User: The target is a PfkB-family carbohydrate kinase domain-containing protein from the Parcubacteria group: MKKPLAVGSIAFDLIFGIHGKIQDEILVEKNGKLGRQNLMFTAKTKESFFGGTGGNISYGLGLLGKKPMLFSLAGKDFQGEFETHLTKSGVDSRVAVDVKGWTATFYGMSDELGQQIGVYQPNAYEKVHTIPLSKTITPKDFKDIGVAIFSAGTGMSILRHMKETREKCGKDVTIIFDPGQVISIFYDKKLLEETLALADIFIGNEVECKQLQTILGYSHDKLLAKGLSGVIETLGEKGSVIYEHGRITRIKAVKAKKVVEATGAGDAYRAGMIAKLLEGKSLKEACEFGSKIAALSVAYRGGQTYRL
The starting 71-residue minibinder is: MLEKLVNLFRFIIGEEPLGATLETLWGDENVSSYKLTAITKEKIWTLYINIYRDPETGRISIFVVVYNEDR

In silico complex, binder last:
């Protein structure tokens, strides 16, 4: 059975629950003035997790017994507990290490009203576009890849690594383009056209799908006509929609038994979907299973903590 | 908007910028995206900022990617 390749970030997640109200202090004028110039919040809680979209997707695939290859770029602080965590979870780590650098860090703050600020510091991952997949993935390894997902990098890094994967694997690999929150930040029409020419499947939420279509000026039909075999729009609690040639399929969300934290549910969905694609299942069947894995993941805090 | 996002810069970076410019990358009813470029004594900072607003509750979520380089 062929293996999945995940190309994406790994990060340490530092999550703080804070006193105060983020909107009231930062973005909202009060009495004709902006909020405080030097803001300080008292943290009520602090939690640390292993994170990053590449890490989260590969973690889920590892739990599902798929032995994913994870390509990423991390700092010296990855070597130890984080690396051990991933390998113990069944991940085949192909993470390059910048010995002079630090792994990406995500700082999350949530206030009393549930408002959030997330700050992502890429650190070593900022340079991931400078290394080829072949730095850690051998010619023999490329022959074993059946599905490859490219998540949350810069446009430059995703384009490079998708090109390398298509060149090494040809038509025998399914390539999933998964740009995430950064699509409006790092992509213009030309770059999107270049990346989509290499992809088989696009996956994104409602916002990301709207951004993709607006920047390109493309309908779903035109996206498919340009070479995609599928467009997957995730809708959270409302499920997901699959656009294929001549077919629109609606997938119902699986109701979670317990909801502790929904962050990371999208990455769990992708892991379940990829696992079934590797088994030769239809995209409908893959997304149905992805919904099931997402529903299981929300019972846990952190993106690499859930159990099956 | 510039003044509000410079306030966000002060919160995240902890420095007063010597100058800043703002570019709008995206805007609709649910999400706005910006590129804030700010200069401090030793560094040039680039913050990519997404502001999400829930249309039913008005809740705000802010996502920022931080880059810098030496001057």
């Amino acid at each position: 059975m062929k293996k999945p390749l995940a190309v994406g970030s790994i990060a340490f997640d530092l999550i703080f629950g804070i006193h105060g109200k983020i909107q009231d202090e930062i973005l909202v004028e009060k009495n004709g003035k902006l909020g405080r110039q030097n803001l300080m919040f008292t943290a009520k809680t602090k939690e640390s997790f292993f994170g990053g979209t590449g890490g989260n997707i590969s973690y889920g695939l590892g739990l599902l017994g798929k032995k994913p290859m994870l390509f990423s770029l991390a700092g010296k602080d990855f070597q130890g507990e984080f690396e051990t965590h991933l390998t113990k979870s069944g991940v085949d780590s192909r993470v390059a290490v910048d010995v002079k650098g630090w792994t990406a860090t995500f700082y999350g703050m949530s206030d009393e009203l549930g408002q959030q600020i997330g700050v992502y510091q890429p650190n070593a991952y900022e340079k991931v576009h400078t290394i080829p997949l072949s730095k850690t993935i051998t010619p023999k390894d490329f022959k074993d890849i059946g599905v490859a997902i490219f998540s949350a990098g810069t446009g430059m890094s995703i384009l490079r690594h998708m090109k390398e994967t298509r060149e090494k694997c040809g038509k025998d690999v399914t390539i999933i383009f998964d740009p995430g929150q950064v699509i409006s930040i790092f992509y213009d029409k030309k770059l999107l056209e270049e990346t989509l020419a290499l992809a088989d499947i696009f996956i994104g939420n409602e916002v990301e799908c709207k951004q993709l279509q607006t920047i390109l000026g493309y309908s779903h039909d035109k996206l498919l006509a340009k070479g995609l075999s599928g467009v997957i729009e995730t809708l959270g609690e409302k499920g997901s929609v699959i656009y294929e040639h001549g077919r629109i399929t609606r997938i119902k969300a699986v109701k979670a038994k317990k909801v502790v934290e929904a962050t990371g549910a999208g990455d769990a969905y992708r892991a379940g979907m990829i696992a079934k694609l590797l088994e030769g299942k239809s995209l409908k069947e893959a997304c149905e299973f992805g919904s099931k894995i997402a529903a299981l993941s929300v019972a846990y805090r952190g993106g690499q903590t859930y159990r099956l | 908007m510039l003044e509000k996002l410079v306030n966000l810069f002060r919160f995240i970076i902890g420095e007063e910028p010597l100058g800043a410019t703002l570019e709008t990358l995206w805007g609709d009813e649910n999400v706005s995206s910006y590129k804030l470029t700010a200069i401090t004594k030793e560094k040039i900072w680039t913050l990519y900022i997404n502001i999400y607003r829930d249309p039913e509750t008005g809740r705000i979520s802010i996502f920022v990617v931080v880059y810098n380089e030496d001057r």
Where does it sit?

Model: The binder's fourth strand pairs with the target strand running from Gln116 to Tyr120. Its helix lies against target Ile26 and Leu27, and its other strands face the target helices carrying Ser184 and Gln211. Structures and outcomes here are all computer predictions, not measurements.

User: After Trp26Tyr, does the binder attach better?

Model: Yes, it is predicted to attach better. Trp26, on the binder's first strand, rests against target Ser184, Gln211 and Thr214. Tyrosine keeps these and adds Ile215, so the slimmer ring may fit more snugly. Elsewhere, binder Asn50 gains a hydrogen bond to target Ser184, while binder Tyr52 loses one to target Gln181. This mutant becomes the best design so far, the base for further swaps.

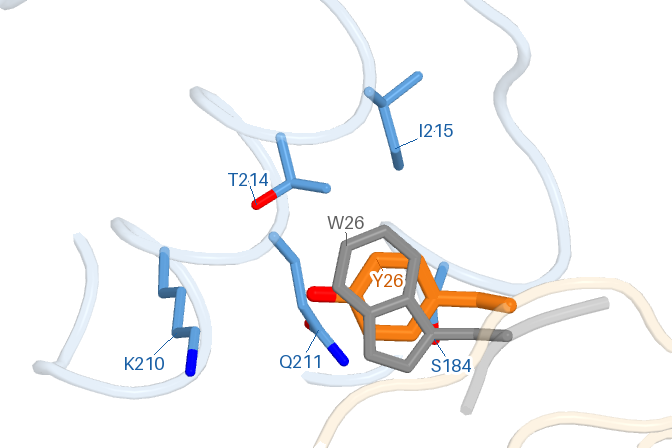
Trp26Tyr beside target Ser184, Gln211, Thr214 and Ile215, with the old side chain gray, the new one orange and target residues blue. Here and below, any dashes link polar atoms that lie close in one sampled model; only those that persist from model to model count as bonds in the text.

User: What's the likely effect of Leu25Glu + Tyr26Leu + Arg59Glu + Ile62Leu?

Model: Likely a large loss in binding. No reliable bound structure emerges, so the new contacts are unknown. Putting a charge where binder Leu25 meets greasy target Ile185 could hurt, as could removing the Tyr26 ring, but the swaps cannot be separated.

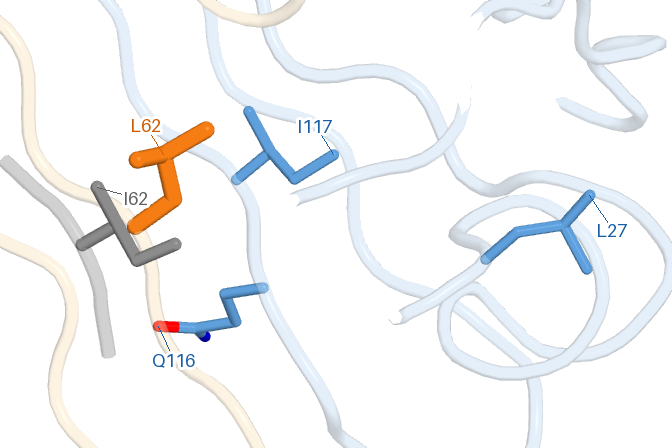
Ile62Leu with target Leu27, Gln116 and Ile117.

User: Before I order Arg59Leu, does it hurt binding?

Model: No, it's predicted to be essentially neutral. On the binder's fourth strand, Arg59 hydrogen-bonds to the backbone of target Leu113. Leucine instead leans on target Leu113 and Gln115, apparently an even trade. The best design so far keeps arginine.

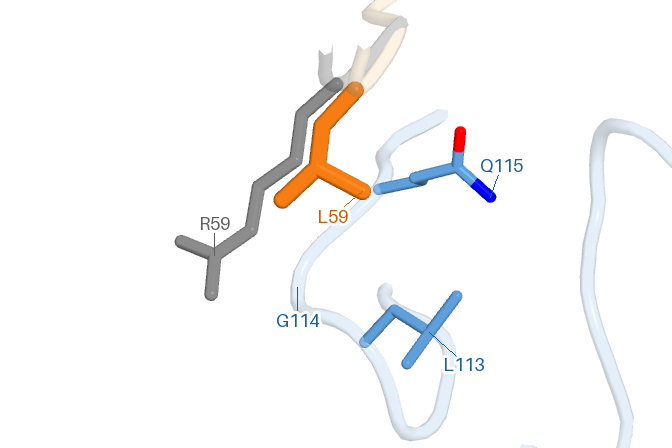
Arg59Leu with target Leu113, Gly114 and Gln115.

User: Is binding worse or better with Phe63Thr?

Model: Far worse, by prediction. Binder Phe63 projects from the pairing strand onto target Phe106, Tyr120 and Gln181. Threonine only grazes target Gly118 and Gln181, and is probably too small to fill that aromatic-lined space.

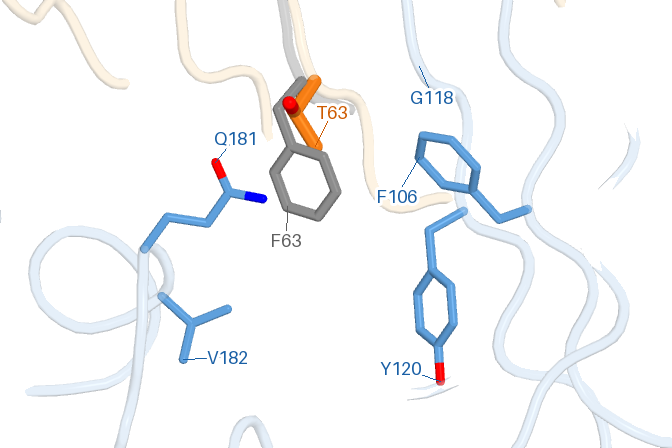
Phe63Thr with target Phe106, Gly118, Tyr120 and Gln181.

User: Does the binder attach better after Glu29Arg?

Model: No, predicted binding is about as before. Glu29, in a binder loop, forms a salt bridge with target Lys210, whereas arginine finds no lasting partner. The bridge seems dispensable, perhaps because water competes for both charges. Glutamate stays.

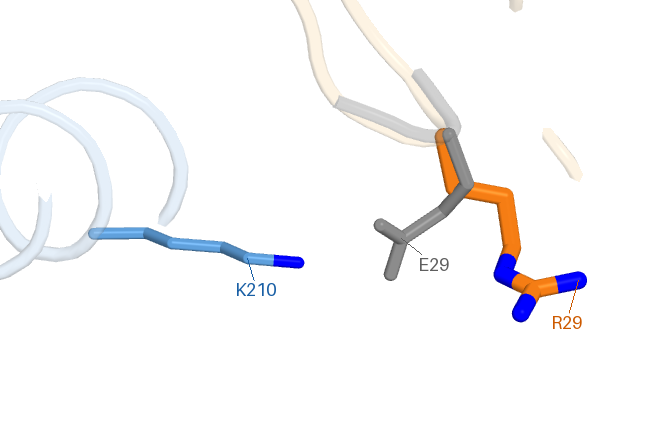
Glu29Arg with target Lys210.

User: What should I expect from Phe11Val + Tyr48Leu + Val64His + Tyr67Asn?

Model: A large predicted loss, with no dependable placement of the binder. Three rings go at once: helix residue Phe11 from a hydrophobic patch including target Leu39, Phe41 and Met109, Tyr48 from target Ile185 and Phe186, and Tyr67 from target Pro122, Glu126 and Phe186. Histidine also replaces the valine against target Val119. Lost hydrophobic contact is a plausible collective cause.

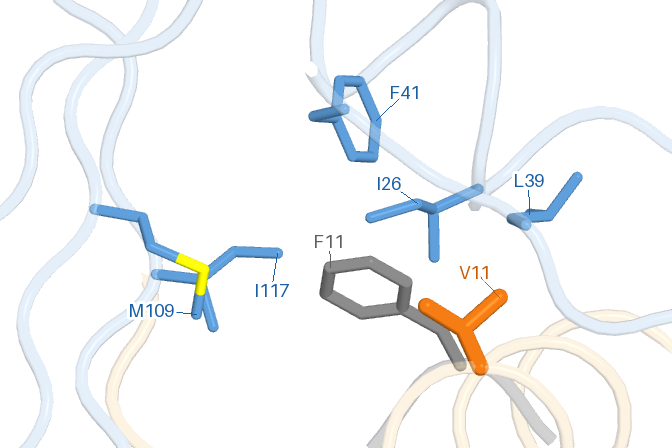
Phe11Val laid onto the earlier design's pose, with target Ile26, Leu39, Phe41, Met109 and Ile117.

User: Would Glu16Gly + Leu25Ala + Asp28Glu + Val64Glu hurt binding?

Model: Yes, predicted binding suffers badly, and the binder's position is again uncertain. Glutamate at 64 could bury a charge beside target Val119, and alanine at 25 offers target Ile185 less surface. Both are suspects, though the two loop swaps may contribute.

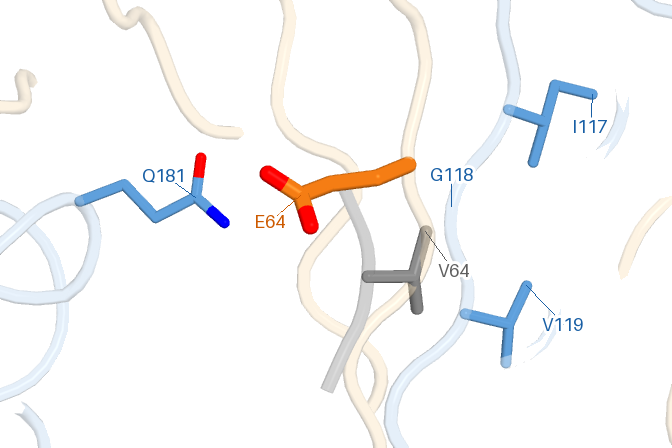
Val64Glu laid onto the earlier design's pose, with target Ile117, Gly118, Val119 and Gln181.

User: Is Tyr26Lys worse or better?

Model: Much worse, as modelled. Lysine merely brushes target Ser184 and Ile215 and gives up Gln211 and Thr214. The hydrogen bond from binder Asn50 to target Ser184 goes too, as does binder Phe63's contact with target Gln181. A flexible, charged chain seems a poor substitute for a broad ring here.

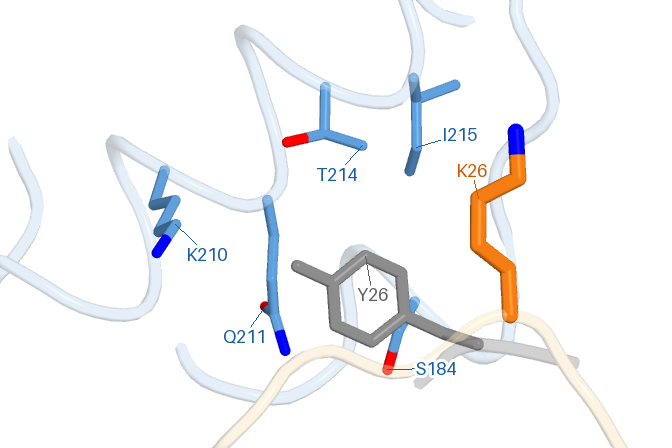
Tyr26Lys with target Ser184, Lys210, Gln211, Thr214 and Ile215.

User: Does Glu3Met + Tyr26Gly + Ile60Thr + Tyr67His improve attachment?

Model: No, it is expected to attach far less well. Binder Gly26 has no stable contact, Thr60 keeps its backbone bonds but leaves target Gln23, and His67 hydrogen-bonds to target Glu126 but leaves Pro122 and Phe186. Binder Met3 does reach target Leu34. Losing the ring at 26 fits the lysine result, but isn't isolated here.

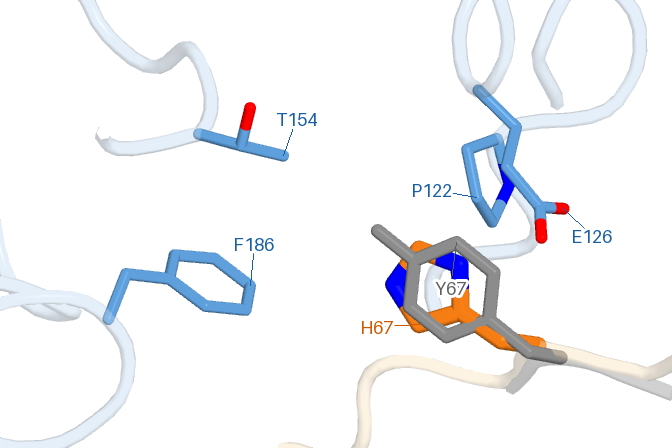
Tyr67His with target Pro122, Glu126, Thr154 and Phe186.

User: What's the likely effect of Asn7Lys + Phe11Ile + Tyr52Met + Val64Thr?

Model: Likely a loss in binding. Binder Ile11 still touches target Ile26 and Leu39 but misses Phe41, Met109 and Ile117. Binder Thr64 maintains the strand pairing without the contact to target Val119. Lys7 shifts its hydrogen bond from the backbone of target Ile26 to Glu25, and Met52 loses a faint contact. Thinner hydrophobic packing may explain the drop.

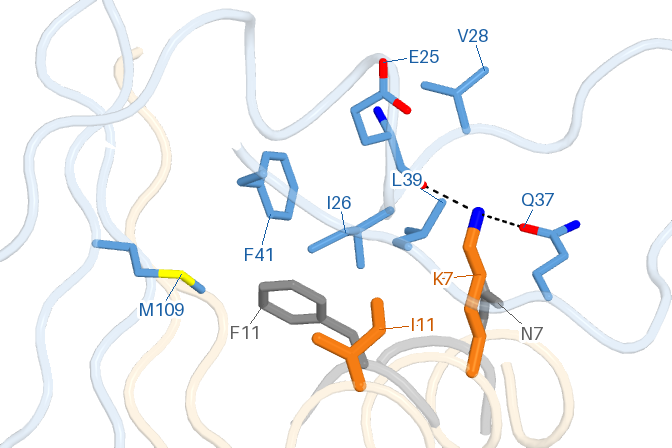
Phe11Ile and Asn7Lys with target Glu25, Ile26, Leu39, Phe41 and Met109.

User: Before I order Lys4Arg + Gly14Phe + Val31Ala + Ile62Leu, does it hurt?

Model: Yes, predicted binding suffers. Yet binder Leu62 keeps isoleucine's contacts with target Leu27 and Ile117, Arg4 gains a salt bridge to target Glu29, and Phe14 and Ala31 only skim the target. Binder Arg10 now approaches target Arg36, a possible repulsion, but the contacts give no clear explanation.

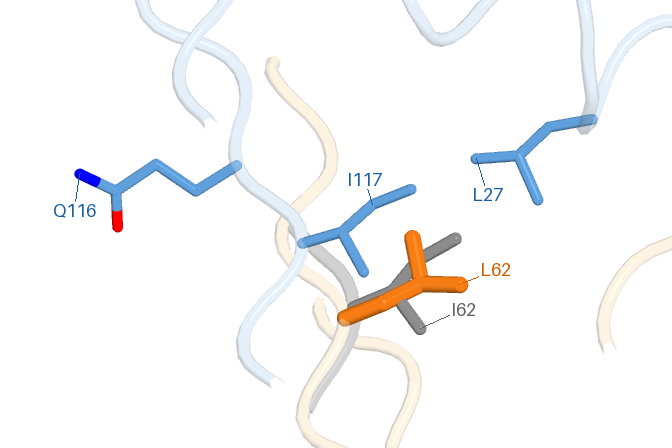
Ile62Leu against target Leu27, Gln116 and Ile117.

User: Is binding worse or better with Glu3Leu + Asn7Gln + Glu29Arg + Ile62Gln?

Model: Far worse in the prediction, with no trustworthy complex. Glu29Arg is neutral alone, which points toward the others. Polar glutamine at 62 may sit poorly against target Leu27 and Ile117, and lengthening binder Asn7 may disturb its hydrogen bond to the target backbone.

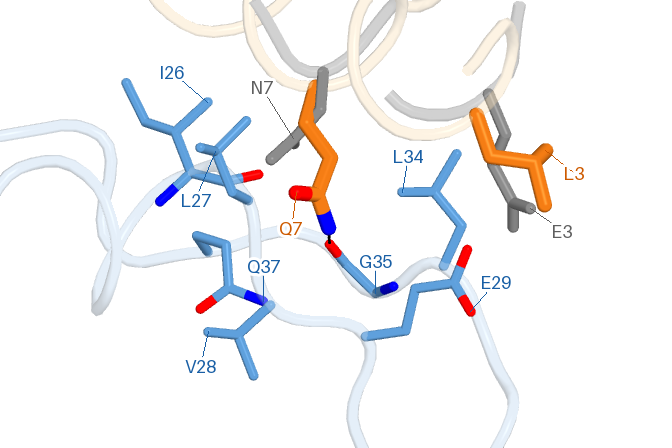
Asn7Gln and Glu3Leu with target Ile26, Leu27, Glu29 and Leu34.

User: Does the binder attach better after Glu3Ala + Asn50Gln + Arg59Leu + Ile60Leu?

Model: Yes, it is computed to attach better. Alanine removes a negative charge near target Glu29. Binder Gln50 preserves the hydrogen bonds to target Ser184 and the Gln181 backbone. Binder Leu59 lies along target Leu113, Gly114 and Gln115, while Leu60 keeps its backbone bonds and trades target Gln23 for Leu27 and Gln115. Less repulsion and better packing may both help, though Arg59Leu alone is neutral and no single swap can take credit. All four carry into the new best design so far.

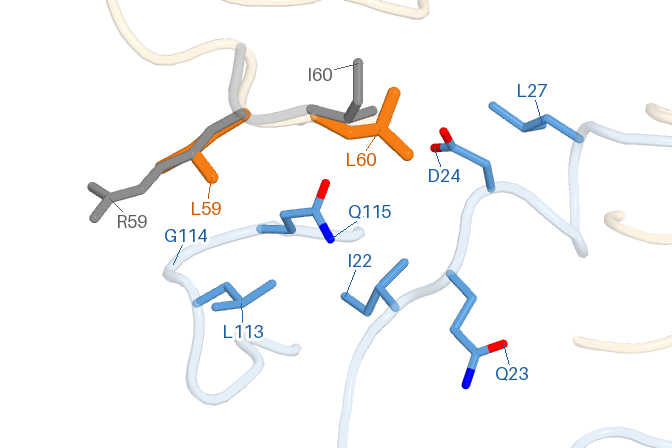
Ile60Leu and Arg59Leu with target Gln23, Leu27, Leu113, Gly114 and Gln115.

User: What's the likely effect of Phe63Ile?

Model: Likely a loss in binding. Isoleucine touches target Phe106 and Gly118 but lets go of Tyr120 and Gln181. Together with the threonine result, this suggests that hydrophobicity alone is not enough and the ring's reach matters. Phenylalanine stays.

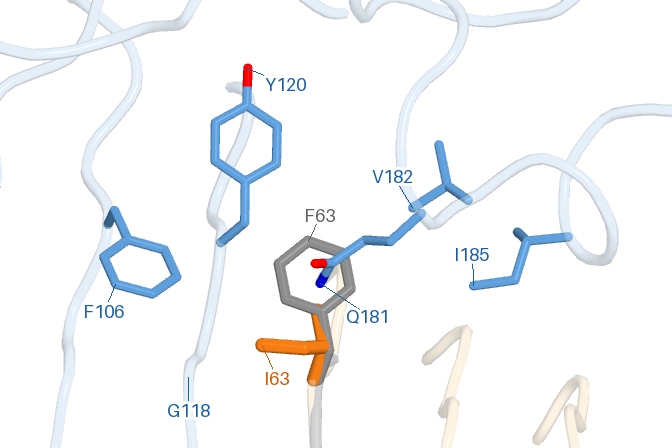
Phe63Ile with target Phe106, Gly118, Tyr120 and Gln181.

User: Which design is best overall?

Model: The one carrying Glu3Ala + Trp26Tyr + Asn50Gln + Arg59Leu + Ile60Leu, with a confidently modelled interface and far better predicted binding than the start: MLAKLVNLFRFIIGEEPLGATLETLYGDENVSSYKLTAITKEKIWTLYIQIYRDPETGLLSIFVVVYNEDR

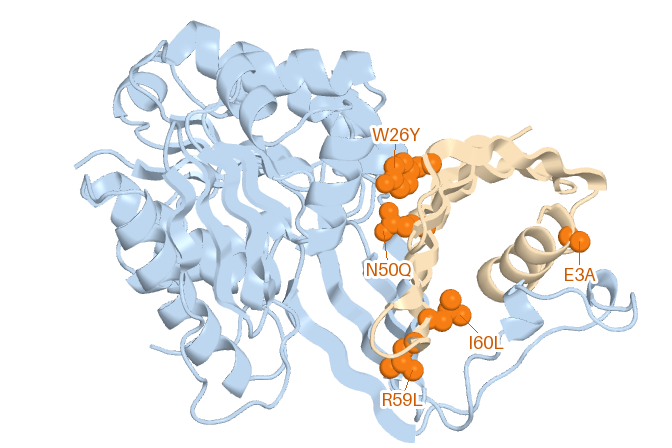
The final complex, target pale blue and binder pale orange, with side chains that differ from the start as orange spheres.

User: So what does this target want from a binder?

Model: The predictions favor a strand paired with target Gln116, Gly118 and Tyr120 through binder residues 60, 62, 64 and 66, flanked by aromatic rings. Single swaps support binder Tyr26 against target Ser184, Gln211, Thr214 and Ile215, and binder Phe63 against target Phe106, Tyr120 and Gln181.

Combined swaps suggest, less firmly, keeping rings at binder positions 11, 48 and 67, nonpolar side chains at 25, 60, 62 and 64, and an amide at 50. Position 59 accepts arginine or leucine, and the salt bridge from position 29 appears optional. The predictions disfavor replacing those rings with small or flexible residues, and placing charged or polar groups against target Ile117, Val119 or Ile185.